The target is the cobalamin biosynthesis protein CobU from Bacillota, possibly a single domain of it.

Target sequence: MILIFGGAYQGKLEYALSTYKLVEKDVYHCDMESMVINFDKKIIADLEKFVLACVKEGINAKECLEDNLEKLQGKIIIFDDISQGVVPIDKTERAWREMTGRCMTYLGQQADEVIRVFCGIGNKVK

Starting binder sequence: QSNMTDEEIKAEIKELLAMYDKGILRMFELGDGEATEEDREYVAMLAAMIEELMAELEARAAQ

Folding the sequences together gives this model.
């Protein structure tokens, strides 16, 4: 499993497609309206949206990832760095930031490689 | 800082990114069960500082 993270608009998906010789059809984009992940795709992008979908439904997103860890093996996981400048006042948004951070820490521990993308440039963290 | 040059700002960003990547790696080595709220807040603070400096460079480039 490879984990790719960084801020919004840093070129994370473009980096992954170029580096691993993949195309958009290899990508599943997570959706904040659905807790379903398509494990047939090589790239699972926008994982923070899956986390938000879980938080809205009162479901523990980290436990979902733990329960499906075997299906995540060999995948490329992409999500936004949720370290936004302004701390949200809204309870749901705070829970989302907290749970996304916990999921990132868990997946980063499980990953074979972790890459931070900044201004289109990947840096291997792990 | 208003009296930093663009080159000084870029150098600061580079240092903050190095500190951020080290903090992130430490959190991954500890794992969710042992990584503390302080560990997460530290990396979040560094990310926020990097964002502020990037916004400053963007503002200068737009002038």
């Amino acid at each position: 499993m490879i984990l790719i993270f960084g801020g919004a608009y840093q070129g994370k998906l473009e980096y992954a497609l170029s580096t691993y010789k993949l195309v958009e059809k290899d990508v599943y984009h997570c959706d904040m309206e659905s807790m379903v992940i398509n494990f047939d795709k090589k790239i699972i992008a926008d994982l923070e949206k899956f986390v938000l979908a879980c938080v809205k439904e009162g479901i523990n997103a980290k436990e979902c990832l733990e329960d499906n860890l075997e299906k995540l093996q060999g995948k490329i996981i992409i999500f936004d760095d949720i370290s936004q400048g302004v701390v949200p006042i809204d309870k749901t948004e705070r829970a989302w930031r907290e749970m996304t951070g916990r999921c990132m820490t868990y997946l980063g521990q499980q990953a074979d490689e972790v890459i931070r993308v900044f201004c289109g440039i990947g840096n291997k963290v792990k | 800082q208003s009296n930093m040059t663009d080159e000084e700002i870029k150098a600061e960003i580079k240092e903050l990114l190095a500190m951020y990547d080290k903090g992130i790696l430490r959190m991954f080595e500890l794992g969710d069960g042992e990584a503390t709220e302080e560990d997460r807040e530290y990396v979040a603070m560094l990310a926020a500082m990097i964002e502020e400096l990037m916004a400053e460079l963007e503002a200068r480039a737009a002038q």

Every structure and outcome here is a computer prediction, and none has been measured in an experiment.

Q: Are the binder substitutions D21E and A35T bad news for binding?

A: Yes, predicted binding suffers badly. In the starting design, D21 on the first helix forms a salt bridge with target R116, hydrogen-bonds to N123 and rests against V125. The binder's loop residue A35 only grazes target T105. The variant has no reliable placement on the target. Glutamate keeps the charge but reaches farther, which may spoil a closely spaced polar network, although A35T could also contribute. The starting design stays.

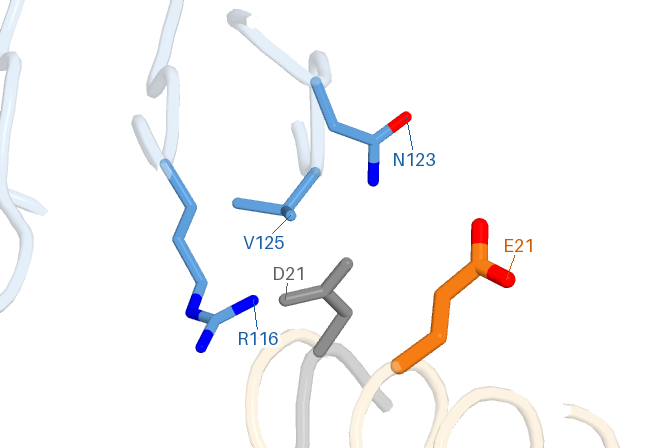
D21E beside target R116, N123 and V125, with the old side chain in gray, the new one in orange and target residues in blue. These views use one predicted model apiece and draw its polar contacts as dashes; only those that persist from model to model count as bonds in the text.

Q: Does pairing L25I with A35G affect how the binder binds?

A: It seems to: predicted binding weakens sharply. L25, on the first helix, lies against target K126, and no convincing complex emerges after the change. Isoleucine branches closer to the backbone than leucine, while glycine makes a loop more flexible. Either might unsettle the fit, and the pair is set aside.

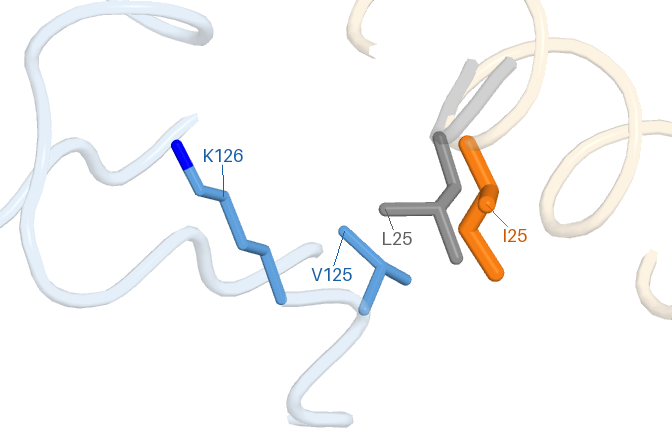
L25I with target V125 and K126.

Q: Suppose M49Q is introduced into the binder. What happens to its binding?

A: Probably very little. Position 49, on the second helix, has no lasting contact with the target as methionine or as glutamine, so the added polarity has no evident partner to gain or lose. The starting design remains the best so far.

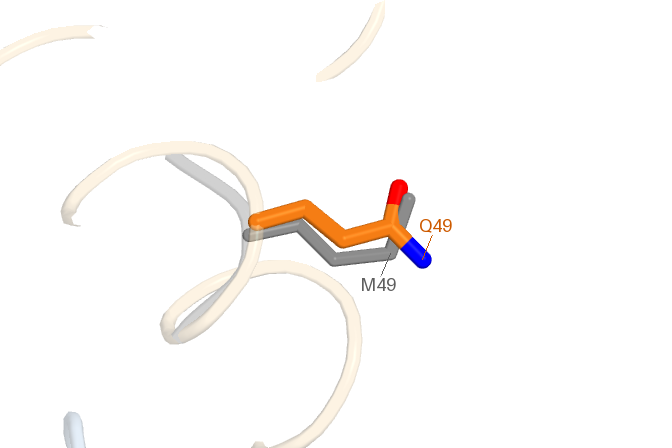
M49Q, with no target residue near enough to be drawn.

Q: Do E51N and M54Q together make this a weaker binder?

A: No, a stronger one in the prediction. Both lie on the second helix. E51 only brushes target Q84, whereas N51 hydrogen-bonds to it. Q54 keeps the methionine's packing against target F118 and adds C119. An amide can both donate and accept hydrogen bonds, which plausibly suits a glutamine partner, but the gain belongs to the pair. Both substitutions are carried forward.

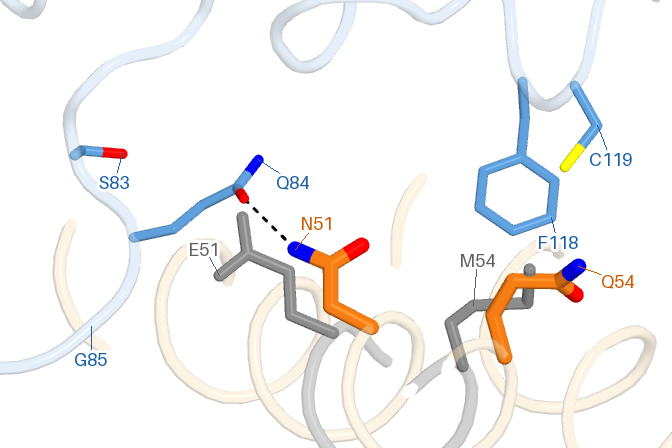
E51N and M54Q near target S83, Q84, G85, F118 and C119.

Q: With L17F and D32Q, does the binder lose or gain affinity relative to the best design so far?

A: It is predicted to lose a great deal. L17, on the first helix, packs against target R116 and F118, and the binder's loop residue D32 forms salt bridges with target K62 and R102. The variant finds no dependable binding position. A phenyl ring may crowd the leucine's site, and neutral glutamine cannot supply the charge those basic residues pair with. Neither substitution is kept.

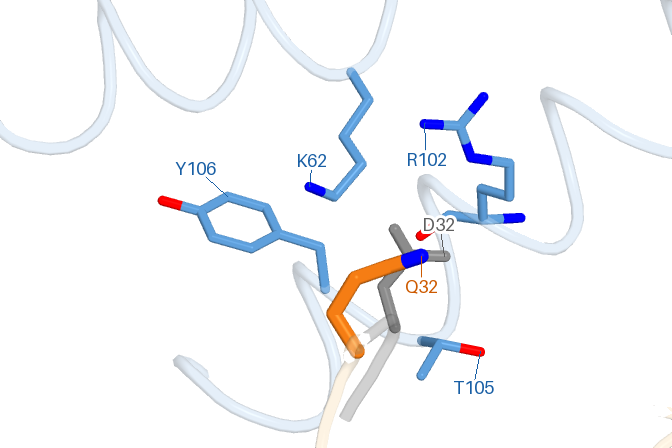
D32Q with target K62, R102, T105 and Y106.

Q: Do L25W, E29T and G31L undermine what the best design so far does well?

A: Yes, severely, according to the prediction. Beforehand, L25 leans on target K126, E29 skims Q109, and G31 in the binder's loop skims T105 and Q109. Afterward, the complex is too uncertain to read. Tryptophan adds considerable bulk, threonine is a poor helix former, and leucine restricts a backbone that glycine leaves free. Any of these could matter, and all are dropped.

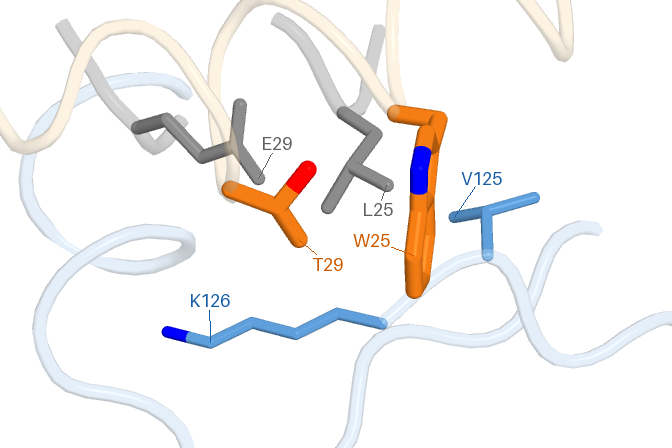
L25W and E29T, shown with target V125 and K126.

Q: Is it bad news to combine Y20H with I24A?

A: Yes, modelled binding falls steeply. These residues sit a turn apart on the first helix. Y20 packs against target F5 and R116 and hydrogen-bonds to D81, while I24 covers F5, M104 and V125. No trustworthy arrangement is found for the variant. Histidine lacks tyrosine's reach and alanine offers little nonpolar surface, so together they probably leave the patch around target F5 poorly filled. The best design so far stands.

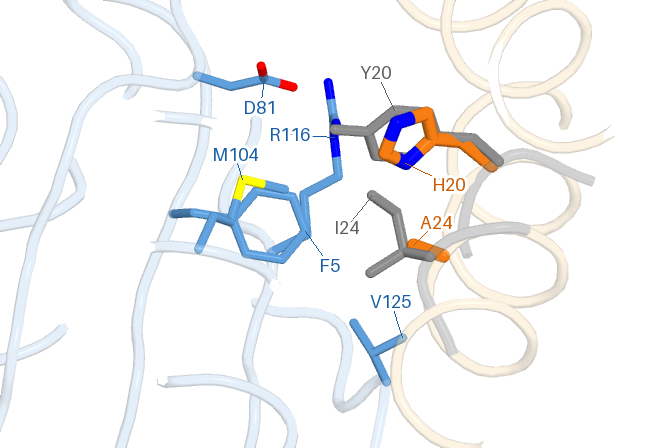
Y20H and I24A among target F5, D81, M104, R116 and V125.

Q: Do F28E and Q54R change how the binder holds the target?

A: They appear to: predicted binding is far weaker. F28, on the first helix, sits against target M104, T105, G108 and V114, and Q54 meets F118 and C119. The variant does not settle into a credible complex. Both substitutions put charge against largely nonpolar surfaces, where shedding water is costly. That is a likely explanation, though the two effects cannot be separated, and neither is retained.

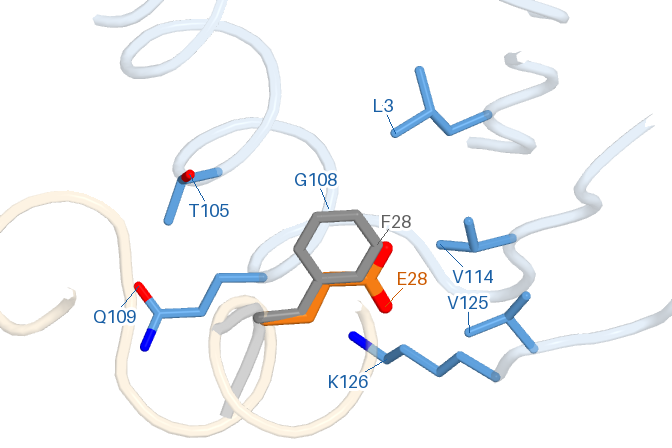
F28E laid onto the earlier design's pose, with target L3, T105, G108, Q109, V114, V125 and K126.

Q: Suppose F28I is introduced by itself. What happens to binding?

A: It likely improves. Isoleucine keeps the contacts with target G108 and V114, gives up M104 and T105, and now packs against Q109, to which its backbone also forms a hydrogen bond. A smaller side chain that is still hydrophobic may let this end of the helix nestle closer. With only one substitution, the credit is clear, and I28 joins the best design so far.

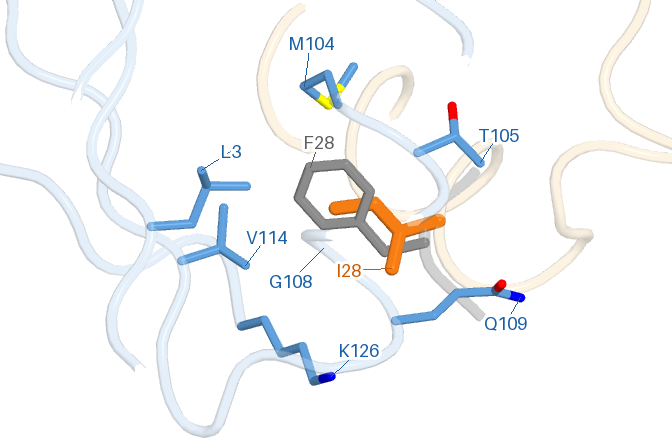
F28I with target L3, M104, T105, G108, Q109, V114 and K126.

Q: Do L17V, D32N and A44L make for a weaker binder?

A: Yes, a much weaker one in the prediction. V17 still touches target R116 but loses F118. N32 packs against target R102 and T105 and hydrogen-bonds to the backbone of R102, but the salt bridges to K62 and R102 are gone. On the second helix, L44 meets target S83 just as alanine does. The shorter reach at 17 and the missing charge at 32 are the likeliest causes, and none of these substitutions goes forward.

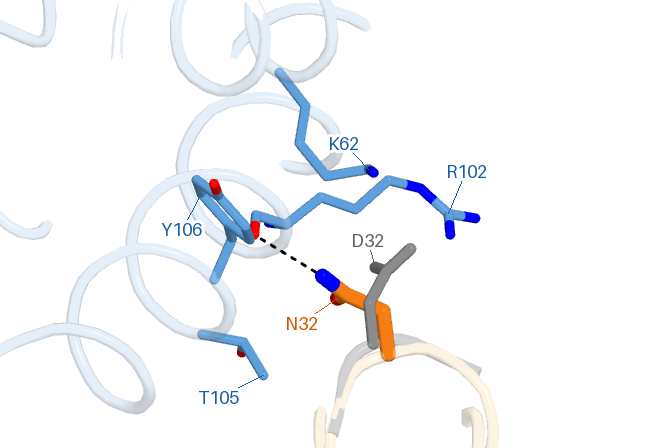
D32N with target K62, R102, T105 and Y106.

Q: Does a variant with I28T, R40Y and Q54M lose or gain affinity?

A: It loses heavily, as computed. I28 has its seat on target G108, Q109 and V114, R40 on the second helix only grazes target E98, and Q54 lies against F118 and C119. The new contacts are unknown because the variant cannot be placed reliably. Methionine at 54 is workable in the starting design, so suspicion falls more on threonine's polar hydroxyl at 28 or the loss of arginine at 40. The variant is discarded.

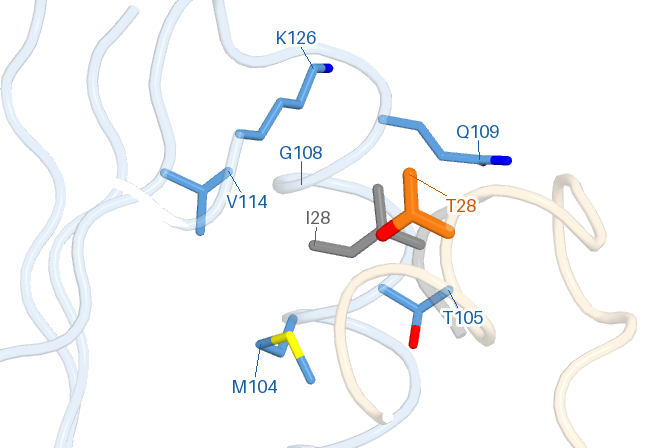
I28T laid onto the earlier design's pose, with target M104, T105, G108, Q109, V114 and K126.

Q: Do K14A, A35V and I50A undermine the best design so far?

A: No, they are predicted to build on it. Position 14, on the first helix, has no stable target contact before or after. V35 picks up a light touch on target T105, and A50 on the second helix still packs against F118 despite its smaller size. The clearest change is at the binder's unaltered R40, which now packs against target G101 and R102 and hydrogen-bonds to the backbone of G101. The second helix may have shifted slightly, but no single substitution can be credited. All three are carried forward.

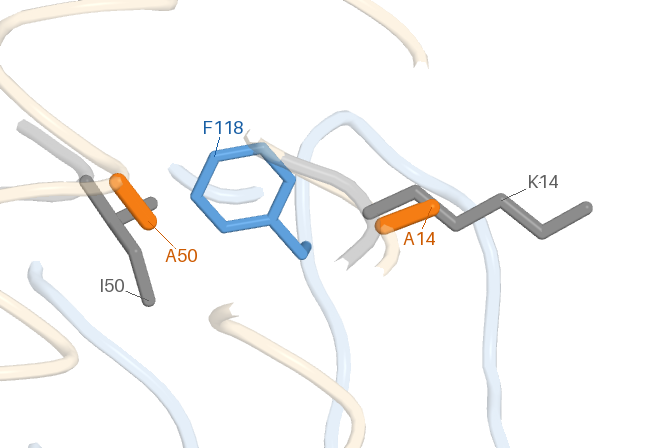
I50A and K14A, shown with target F118.

Q: Is A48S bad news for binding?

A: No, the prediction is neutral. A48, on the second helix, makes no consistent target contact, while serine hydrogen-bonds to the backbone of target G85. The new bond may simply replace one with water, leaving little net benefit. Alanine stays.

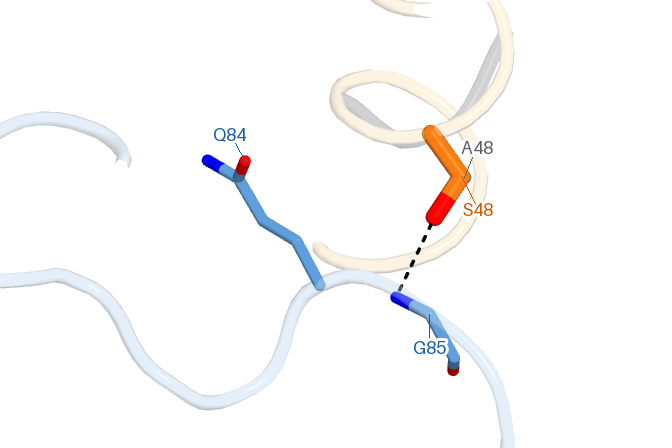
A48S near target Q84 and G85.

Q: Do M19L and M27Q affect how the binder binds?

A: They don't appear to in the prediction. Both are on the first helix. Position 19 stays clear of lasting contact with either side chain, and position 27 only brushes target T105 before and after. Neither seems to bear much of the interface, and the methionines remain.

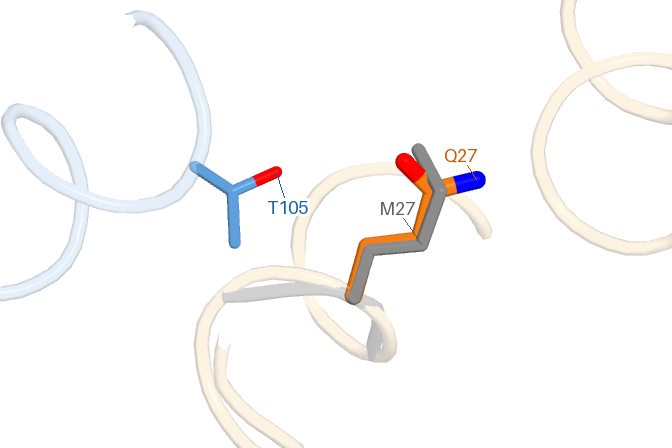
M27Q beside target T105.

Q: Suppose the binder takes E52A. What happens then?

A: Predicted binding hardly changes. Neither glutamate nor alanine at this position on the second helix engages the target in a sustained way, so removing the charge breaks no evident pairing across the interface. The substitution is not adopted.

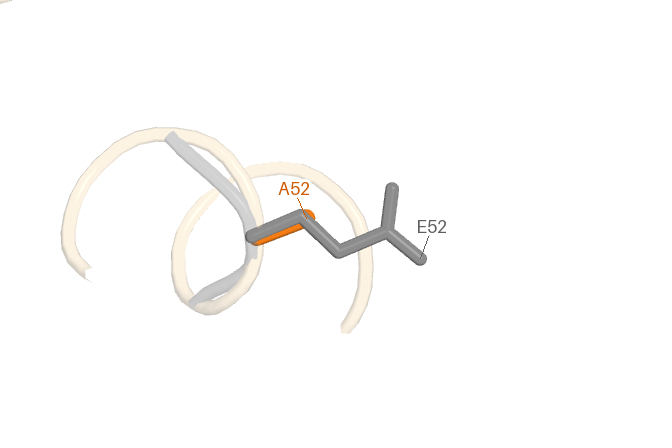
E52A, with no target residue close enough to show.

Q: Does M27Q alone make this a weaker binder?

A: No, computed binding is essentially unchanged. Glutamine skims target T105 as methionine does. This agrees with the round that included M19L and suggests that so marginal a contact accepts a polar or a nonpolar side chain. M27 stays.

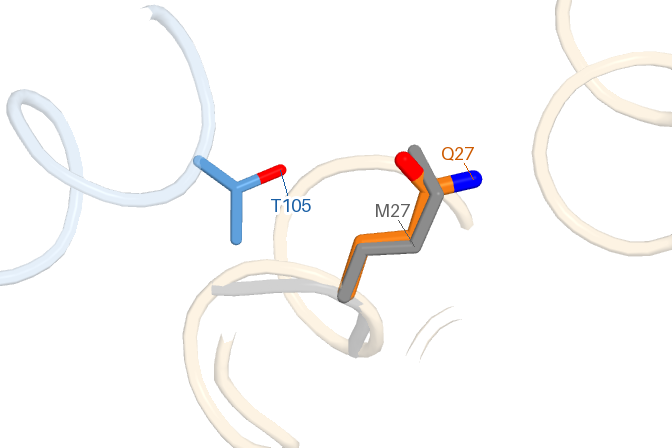
M27Q with target T105.

Q: Does combining I24V with A48S lose or gain affinity?

A: Neither, as far as the prediction shows. V24 holds on to target F5 and V125 but loses M104. S48 now merely grazes target Q84, without the earlier hydrogen bond to G85, which suggests that bond is not a firm one. The best design so far is unchanged.

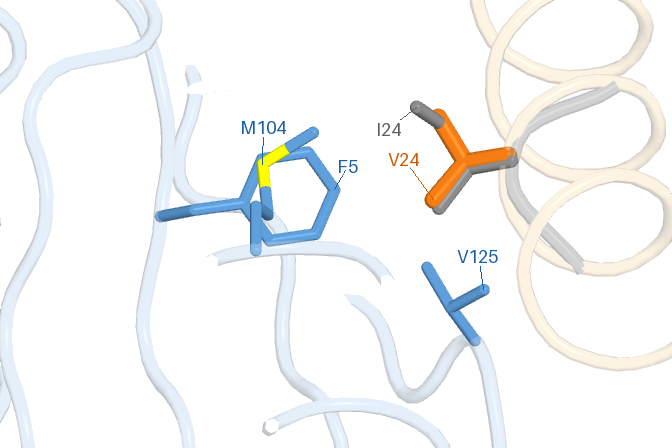
I24V with target F5, M104 and V125.

Q: Does I24V by itself undermine the best design so far?

A: No, it keeps pace in predicted binding. Here valine touches target F5, M104 and V125, just as isoleucine does. A slightly smaller branched hydrophobic residue seems sufficient, but it brings no advantage, and I24 is kept.

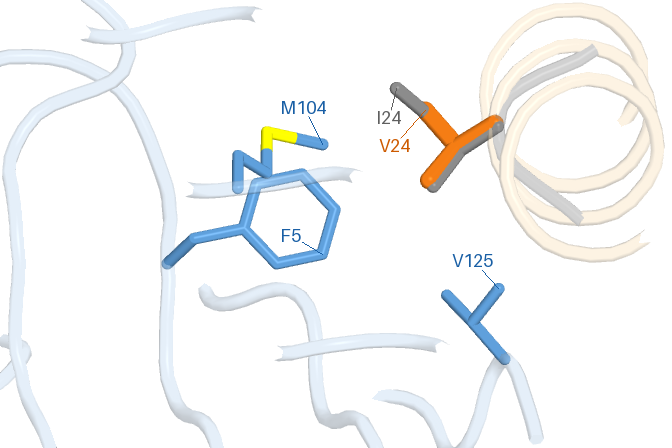
I24V alone, with target F5, M104 and V125.

The best design overall carries K14A, F28I, A35V, I50A, E51N and M54Q. It is predicted to bind far better than the starting design, with a confidently modelled interface.

Final binder sequence: QSNMTDEEIKAEIAELLAMYDKGILRMIELGDGEVTEEDREYVAMLAAMANELQAELEARAAQ

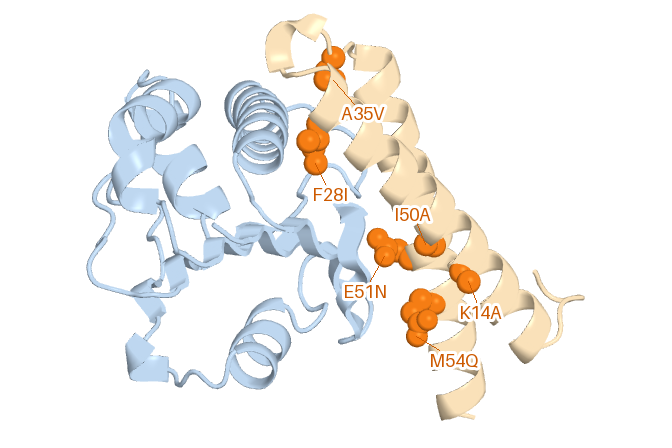
The whole final complex, with the target in pale blue, the binder in pale orange and side chains that differ from the start as orange spheres.

What does this target want from a binder? The predictions favor a hydrophobic face on the first helix: binder I13 and L17 against target F118, Y20 and I24 over F5, and I28 against G108, Q109 and V114. Isoleucine outperforms phenylalanine at 28, and valine can stand in at 24. Polar contacts frame this face, with binder Y20 bonding to target D81, D21 to R116 and N123, and the loop's acidic D32 to K62 and R102.

On the second helix, the favored design has R40 reaching target G101, R102 and T105, and alanines at 44, 47 and 50 against S83, Q84 and F118 respectively. It also has the amides N51, bonding to target Q84, and Q54, lying against F118 and C119.

The predictions argue against removing the charge at binder position 32, putting a polar or charged residue at 28, shrinking 20 and 24 together, lengthening D21, or replacing L17 or L25. Each of these warnings rests on substitutions made in combination, so the individual blame is uncertain. The changes tried at binder positions 19, 27, 48, 49 and 52 make little predicted difference.